# Reading a Nanobody Interface, One Replacement at a Time

The target is a DUF2188 domain-containing protein from Candidatus Peregrinibacteria.

Target sequence: MWFKCTPQRFVSHRKHDDKWIVKLAGAQRAAAVTEKKVDAVDIGRDIARRNKEELVIKDMKGRIQQKDSYGHDPRNISG

Starting nanobody, numbered sequentially along the chain: DVQLQASGGGSVQAGGSLRLSCVASQNLPDNAVLGWYRQVPGSQRERVALIHFDFKKYAGSVEGRFTISRDNAKNSIYLQMNNLKPEDSAVYYCRANDDNSYWGQGTQVTVSS

Computed backbone of the complex, before any changes:
């Protein structure tokens, strides 16, 4: 049985303009572009939580620094 | 391309309040990531606040004092600035955070001791 992976939302550094981008794996356009990494991470987390994605944060060298899965949203559990 | 125009600046004594407004020239997408920025001459623009749907983020120096909000019907975002300090003096700009965004004219905020 094949299991599909959770969609991945990347936060990565774009070298030519020294910006940070938030982009879904395979997408052509970024969902957000920010000057600071921390802002891209916070926006990316918000999007990943809403869409039940995995947030993948890369460092300036393009290496994966952190992965956070948001397949479960506590607000969806509230009773 | 959408152009965003900031207004509502002025001079105020420390401890005072101002409310900035920013209106877009065209309808903003509901999912736009929007922000307020400020700049002192000779420095880079600094992010003051971001909004995306009900998600809001602030610079640490303004947290608890500034509130960003959005009115989609008016194509506008706002920045309520309370307990203003001289360090908040700057030109304030609003912008969409995407590849095609552009800096419009800002609005001057001046806070006296």
């Amino acid at each position: 049985m094949w299991f599909k992976c959770t969609p991945q939302r990347f936060v990565s550094h774009r070298k030519h303009d020294d910006k940070w981008i938030v982009k879904l794996a395979g997408a052509q356009r970024a969902a957000a572009v920010t000057e600071k990494k921390v802002d891209a991470v916070d926006i990316g987390r918000d999007i990943a939580r809403r869409n039940k994605e995995e947030l993948v944060i890369k460092d300036m060298k393009g290496r994966i620094q952190q992965k956070d899965s948001y397949g479960h949203d506590p607000r969806n559990i509230s009773g | 391309d959408v152009q965003l125009q900031a207004s509502g600046g002025g001079s105020v004594q420390a401890g005072g309040s101002l409310r900035l407004s920013c209106v877009a020239s065209q309808n903003l997408p509901d999912n736009a990531v929007l922000g307020w920025y400020r700049q002192v001459p000779g420095s880079q623009r600094e992010r003051v606040a971001l909004i995306h749907f009900d998600f809001k983020k602030y610079a640490g120096s303004v947290e608890g004092r500034f509130t960003i909000s959005r009115d989609n019907a008016k194509n506008s975002i706002y920045l309520q600035m309370n307990n203003l300090k001289p360090e908040d003096s700057a030109v304030y700009y609003c912008r969409a955070n995407d590849d095609n965004s552009y800096w419009g004219q800002g609005t001057q905020v001046t806070v006296s001791s």

Every structure here, and every effect on binding, was computed by a model and not measured in a laboratory.

## 1. V to L at position 33, L to T at position 50

The first design paired V to L at position 33 in CDR1 with L to T at position 50 in CDR2. Its predicted binding was weaker than the starting design's, so the start remained the working design. Binder V33 had packed against A32 and I43 of the target, and binder L50 against D39 and I43. The model could not place either new side chain reliably. Threonine is smaller and more polar than leucine, which may have cost some of the greasy contact with I43, but the pair was not separated.

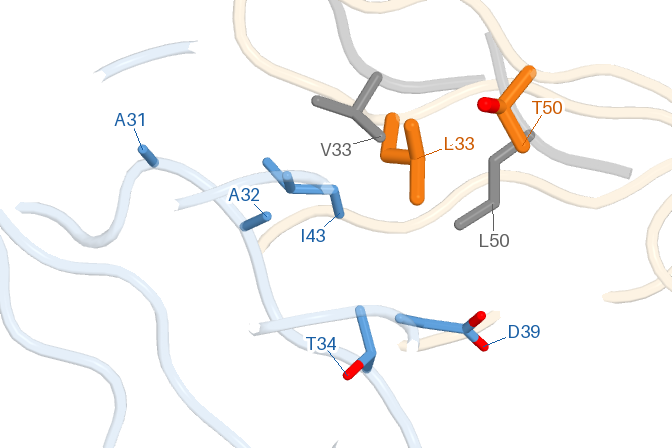
V to L at position 33 and L to T at position 50, near target residues A31, A32, T34, D39 and I43 (blue), with the old side chains in gray and the new ones in orange. The close-ups each come from a single predicted structure, whose polar contacts are dashed; only those that persist from model to model count as bonds in the text.

## 2. F to Y at position 55, K to R at position 57

Two CDR2 replacements came next: F to Y at position 55 and K to R at position 57. The modelled interface deteriorated, and neither was kept. In the working design, F55 lay against D42, I43 and D46 on a target helix, while K57 formed salt bridges with D39 and D42. Arginine keeps the positive charge, so lost charge cannot be the reason. Tyrosine adds a polar hydroxyl to a ring that had been purely hydrophobic, a possible cost. Neither new side chain had a dependable position, so the contacts don't settle the matter.

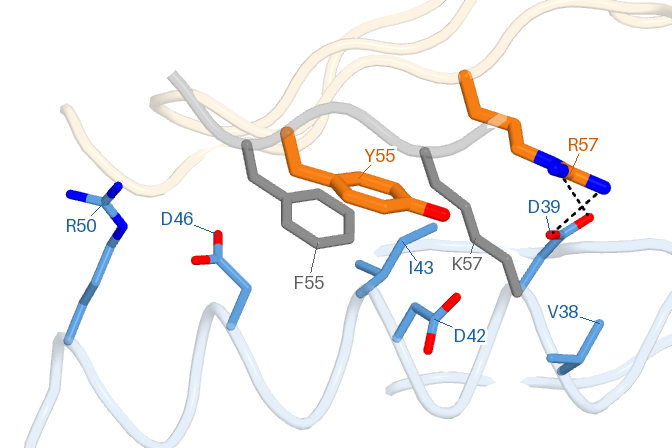
F to Y at position 55 and K to R at position 57, near target residues V38, D39, D42, I43, D46 and R50.

## 3. F to Y at position 53

This design carried a single replacement, F to Y at position 53 in CDR2. Predicted affinity hardly moved, and the working design stayed as it was. F53 had rested against the target's R50, a helix residue; Y53 kept no lasting contact with the target. Losing that contact at so little predicted cost suggests that F53 contributed little to begin with.

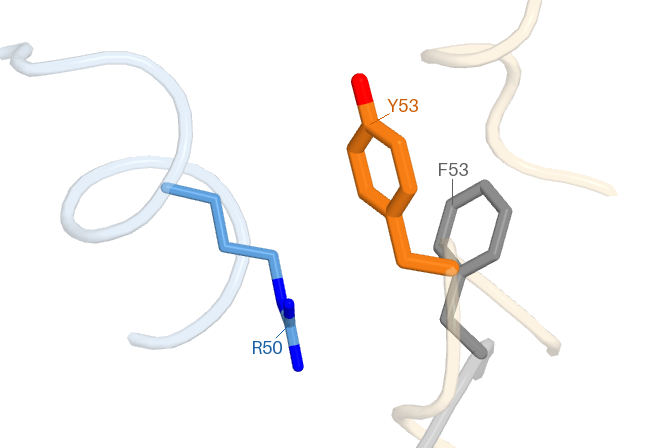
F to Y at position 53, near target residue R50.

## 4. L to K at position 50, K to M at position 57

Here L to K at position 50 was combined with K to M at position 57, both in CDR2. The modelled interaction got weaker, and the working design was unchanged. The pair removed L50's packing on D39 and I43, along with K57's salt bridges to D39 and D42. It also moved a positive charge from position 57 to position 50, still in an acidic neighbourhood, yet that did not rescue the design. One plausible reason is that a charged side chain is a poor substitute for leucine beside I43. Both new side chains were placed without confidence, so this remains tentative.

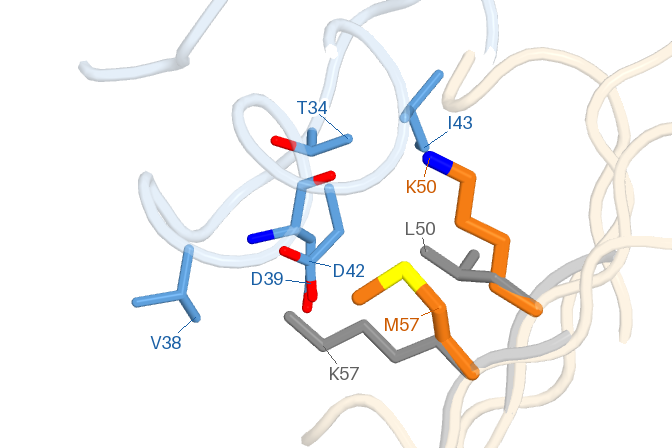
K to M at position 57 and L to K at position 50, with the variant laid onto the earlier design's pose, near target residues T34, V38, D39, D42 and I43.

## 5. R to H at position 95

R to H at position 95, in CDR3, was made alone. Predicted binding became far stronger, and H95 was carried forward in a new working design. R95 had formed a salt bridge with the target's E35, a loop residue. H95 instead hydrogen-bonded to E35 and packed against it. Nearby, N97 gained a hydrogen bond to K19 and S101 one to E35, while H52 lost its packing on I47. Histidine's ring can offer both polar and packing contact, which may suit E35, though the contacts alone don't account for so large a gain.

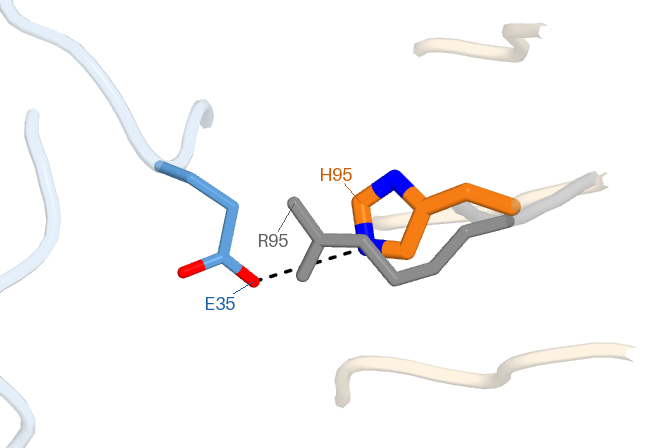
R to H at position 95, with the old binder laid onto the new pose, near target residue E35.

## 6. N to L at position 97, S to D at position 101

Two further CDR3 replacements were added to H95: N to L at position 97 and S to D at position 101. The modelled interface improved, and both were kept. N97 had hydrogen-bonded to K19 and to the backbone of the target's V33. L97 gave up those bonds but packed across K19, V33, T34 and E35. S101 had hydrogen-bonded to E35; D101 formed a salt bridge with K19, at the price of sitting near E35, which is also negative. The gain probably reflects wider hydrophobic packing, the new charge pair, or both; this design cannot divide the credit.

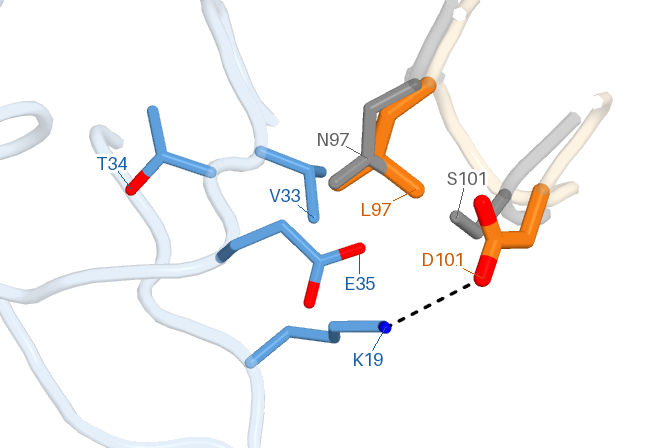
N to L at position 97 and S to D at position 101, near target residues K19, V33, T34 and E35.

## 7. L to D at position 50, F to Y at position 55

This design returned to CDR2 with L to D at position 50 and F to Y at position 55. Predicted affinity fell sharply, and neither replacement was kept. In the working design L50 packed on D39, and F55 still covered D42, I43 and D46. Both new side chains were left without a trustworthy placement. An aspartate at position 50 would bring negative charge towards a helix face rich in aspartates, so repulsion is a likely contributor. The share owed to Y55 is unknown.

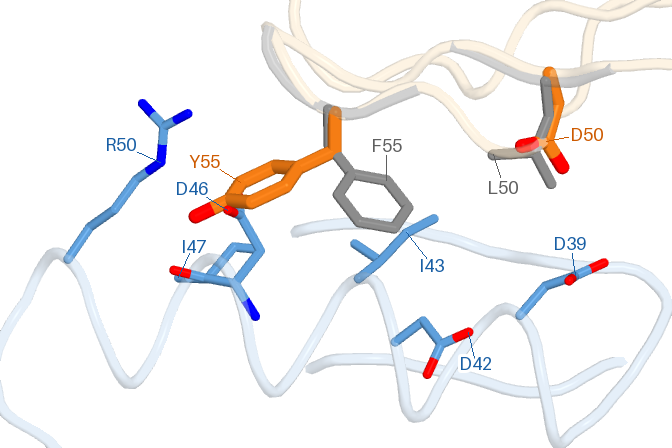
F to Y at position 55 and L to D at position 50, with the variant laid onto the earlier design's pose, near target residues D39, D42, I43, D46, I47 and R50.

## 8. D to L at position 98, D to K at position 101

Two acidic residues in CDR3 were replaced: D to L at position 98 and D to K at position 101. Predicted binding was weaker, and the working design kept both aspartates. D98 had made only light contact with R14 and V33 of the target, and L98 made equally light contact with A30 and A31. The larger change was at position 101, where D101's salt bridge with K19 disappeared and K101 found no lasting partner. Lysine carries the same charge as K19, which probably hurt. The whole pose also shifted, with contacts gained and lost around N31, L50 and H52, so the blame cannot be pinned on one residue.

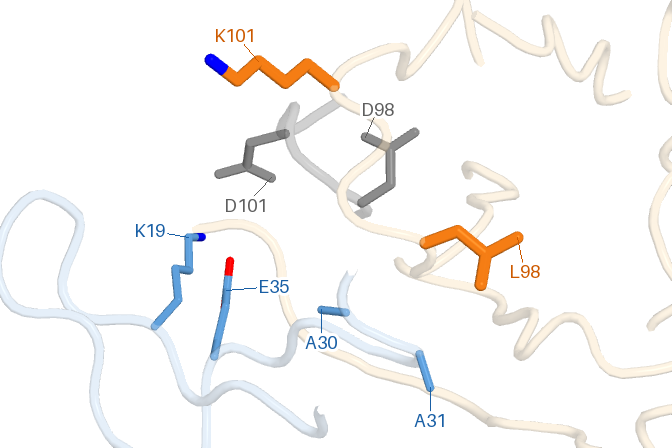
D to L at position 98 and D to K at position 101, near target residues K19, A30, A31 and E35.

## 9. L to V at position 97

L to V at position 97 tested the CDR3 leucine by itself. The modelled interaction became far weaker, and L97 stayed. The leucine had packed on K19, V33, T34 and E35; the valine reached only K19 and V33. Both side chains are hydrophobic, so the likely difference is size: valine is shorter and covers less of this patch.

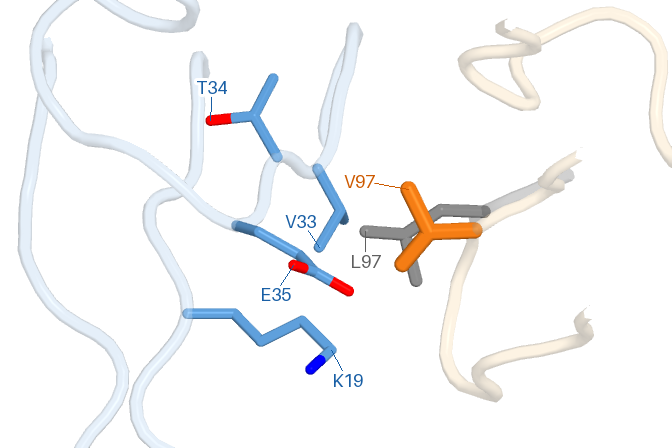
L to V at position 97, near target residues K19, V33, T34 and E35.

## 10. F to Y at position 55, L to Y at position 97

Tyrosine was placed at two positions, F to Y at position 55 in CDR2 and L to Y at position 97 in CDR3. The modelled interface deteriorated badly, and both were dropped. The working design had F55 against D42, I43 and D46, and L97 against its four-residue patch. Neither tyrosine was positioned with any certainty. Tyrosine is bulkier than leucine and carries a hydroxyl, so it may fit poorly at position 97, but the design does not show which replacement did the damage.

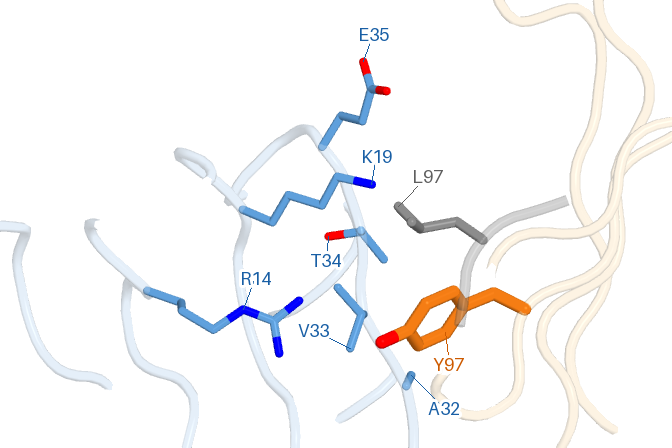
L to Y at position 97, near target residues R14, K19, A32, V33, T34 and E35.

## 11. K to E at position 57

K to E at position 57, in CDR2, was tried alone. Predicted binding was far weaker, and K57 was retained. The lysine had formed salt bridges with D39 and D42 on the target helix. Glutamate reverses the charge, and although the model gave it no reliable position, repulsion from those two aspartates is the natural inference.

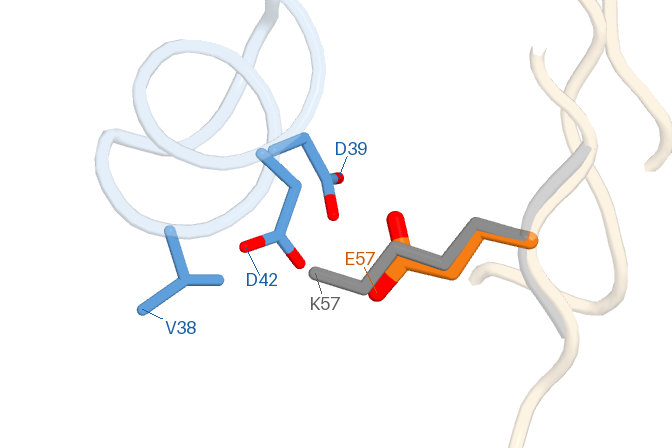
K to E at position 57, with the variant laid onto the earlier design's pose, near target residues V38, D39 and D42.

## 12. N to D at position 31

In CDR1, N to D at position 31 was the only replacement. Predicted affinity stayed about level, so the working design kept N31. The asparagine had hydrogen-bonded to the backbone of A30 in a target loop. The aspartate formed a salt bridge with neighbouring R29 instead. One polar contact was exchanged for another, which may be why the balance barely moved.

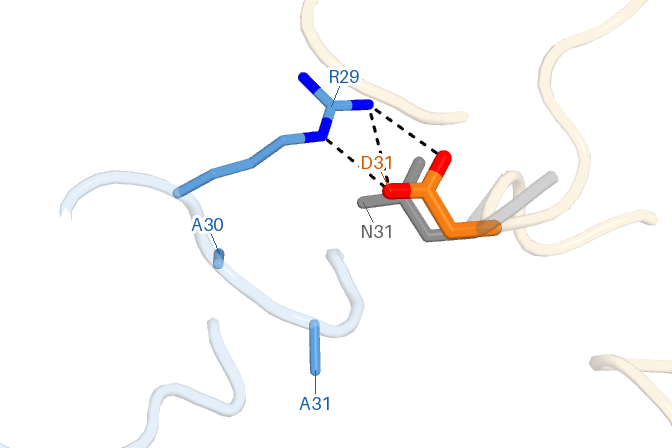
N to D at position 31, near target residues R29, A30 and A31.

## 13. D to E at position 54, L to D at position 97

This design joined D to E at position 54 in CDR2 with L to D at position 97 in CDR3. The modelled interaction weakened greatly, and neither was carried forward. D54 had only grazed the target's R50, and E54 held no lasting contact. D97 still packed on K19 and V33, and even gained a salt bridge with K19 and a hydrogen bond to the backbone of E35. Yet packing on T34 and E35 was gone, and H95 no longer packed on E35. Putting an acid beside E35 may have offset the new polar contacts, though the paired replacement leaves some doubt.

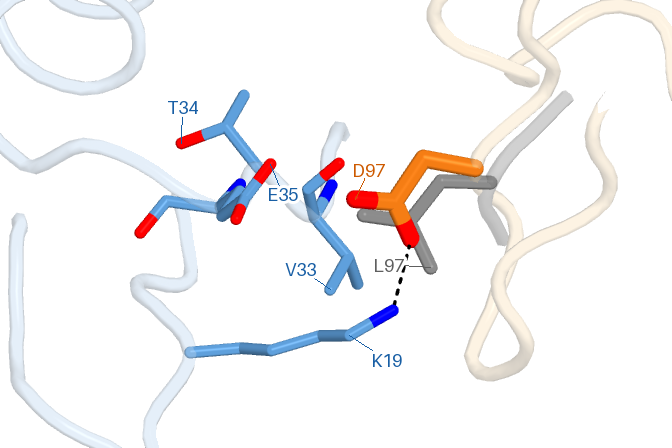
L to D at position 97, near target residues K19, V33, T34 and E35.

## 14. N to V at position 31, H to L at position 52

Two polar residues became hydrophobic: N to V at position 31 in CDR1 and H to L at position 52 in CDR2. Predicted binding dropped steeply, and the working design was unchanged. N31 had hydrogen-bonded to the backbone of A30, and H52 to the backbone of A31 while packing on A32 and I43. V31 and L52 made only light contacts in the same area. Neither new side chain can form a hydrogen bond, a probable reason for the loss, shared in unknown proportion.

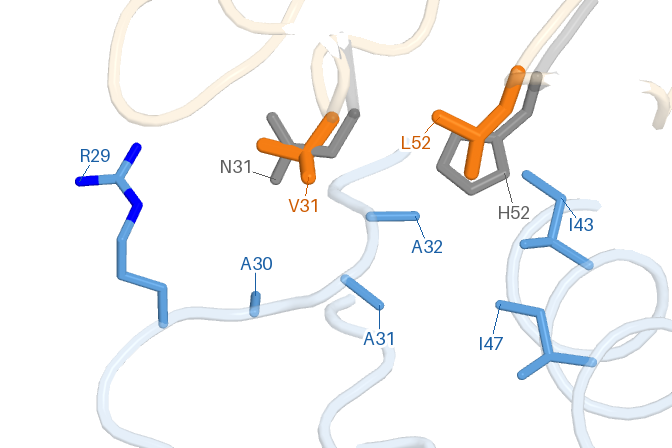
H to L at position 52 and N to V at position 31, near target residues R29, A30, A31, A32, I43 and I47.

## 15. P to A at position 29, K to V at position 57

P to A at position 29 in CDR1 was combined with K to V at position 57 in CDR2. The modelled interface improved, and both replacements entered the working design. Position 29 had no lasting target contact before or after. K57 gave up its salt bridges with D39 and D42, and V57 touched those residues only lightly. The contacts therefore don't explain the gain, and the two replacements were not tested apart. The design does show that the lysine's salt bridges were not indispensable in the model.

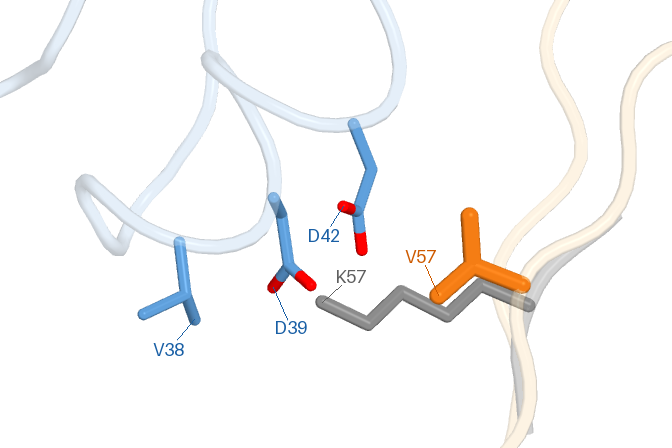
K to V at position 57, near target residues V38, D39 and D42.

## 16. N to S at position 31

N to S at position 31, in CDR1, was made alone. Predicted affinity fell by a large margin, and N31 was kept. The hydrogen bond to the backbone of A30 vanished, leaving S31 in slight contact with A31 and A32. In CDR3, H95 lost its hydrogen bond to E35, and L97 its packing on E35. Serine is polar but shorter than asparagine, so reach is a likely part of the problem.

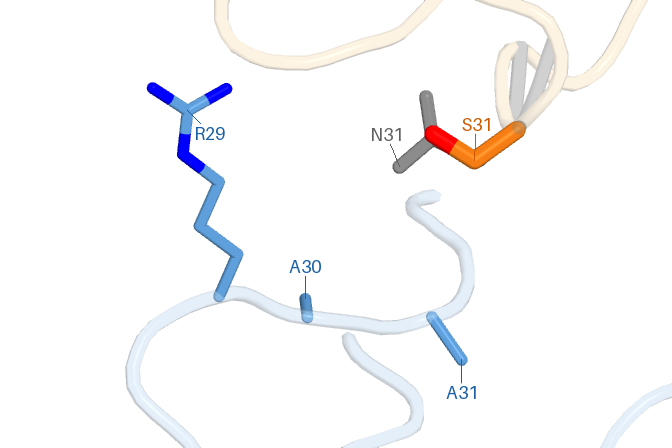
N to S at position 31, near target residues R29, A30 and A31.

## The best design

The best design carries A29, V57, H95, L97 and D101, and its predicted binding is far stronger than the start's.

Best design: DVQLQASGGGSVQAGGSLRLSCVASQNLADNAVLGWYRQVPGSQRERVALIHFDFKVYAGSVEGRFTISRDNAKNSIYLQMNNLKPEDSAVYYCHALDDNDYWGQGTQVTVSS

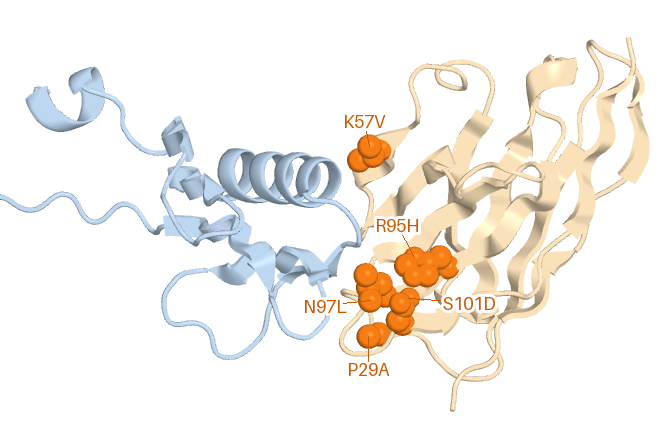
The whole final complex, with the target in pale blue, the binder in pale orange, and the side chains that differ from the start as orange spheres.

## What this target wants from a binder

The predictions favor a CDR3 built around the target's K19 and E35. Position 97 wants leucine: valine alone was much worse, and tyrosine and aspartate both appeared in much weaker designs, though each had a companion replacement. Position 95 favors histidine over arginine against E35. At position 101 an acid can pair with K19; lysine there coincided with a loss, but neither replacement was isolated.

In CDR1, position 31 calls for a polar side chain of sufficient reach. Asparagine and aspartate were nearly equal, while serine was much worse. V33 packs on A32, T34 and I43, and its only replacement, leucine, came in a losing pair.

In CDR2, the predictions favor keeping L50 and F55 against the helix around D39, D42, I43 and D46, and H52 beside A31, A32 and I43. Every replacement at these three positions came with another, so their individual weight is uncertain. Position 53 tolerated tyrosine. Position 57 accepted valine in a winning pair but suffered badly from glutamate, so a positive charge seems optional there and a negative one unwise. Framework R47, in a salt bridge with D39, was never tested.

What to avoid, on these predictions, is negative charge facing the helix's aspartates, a shortened side chain at position 31 or 97, and the assumption that a new salt bridge must help: D97 gained one in a design that still fared much worse.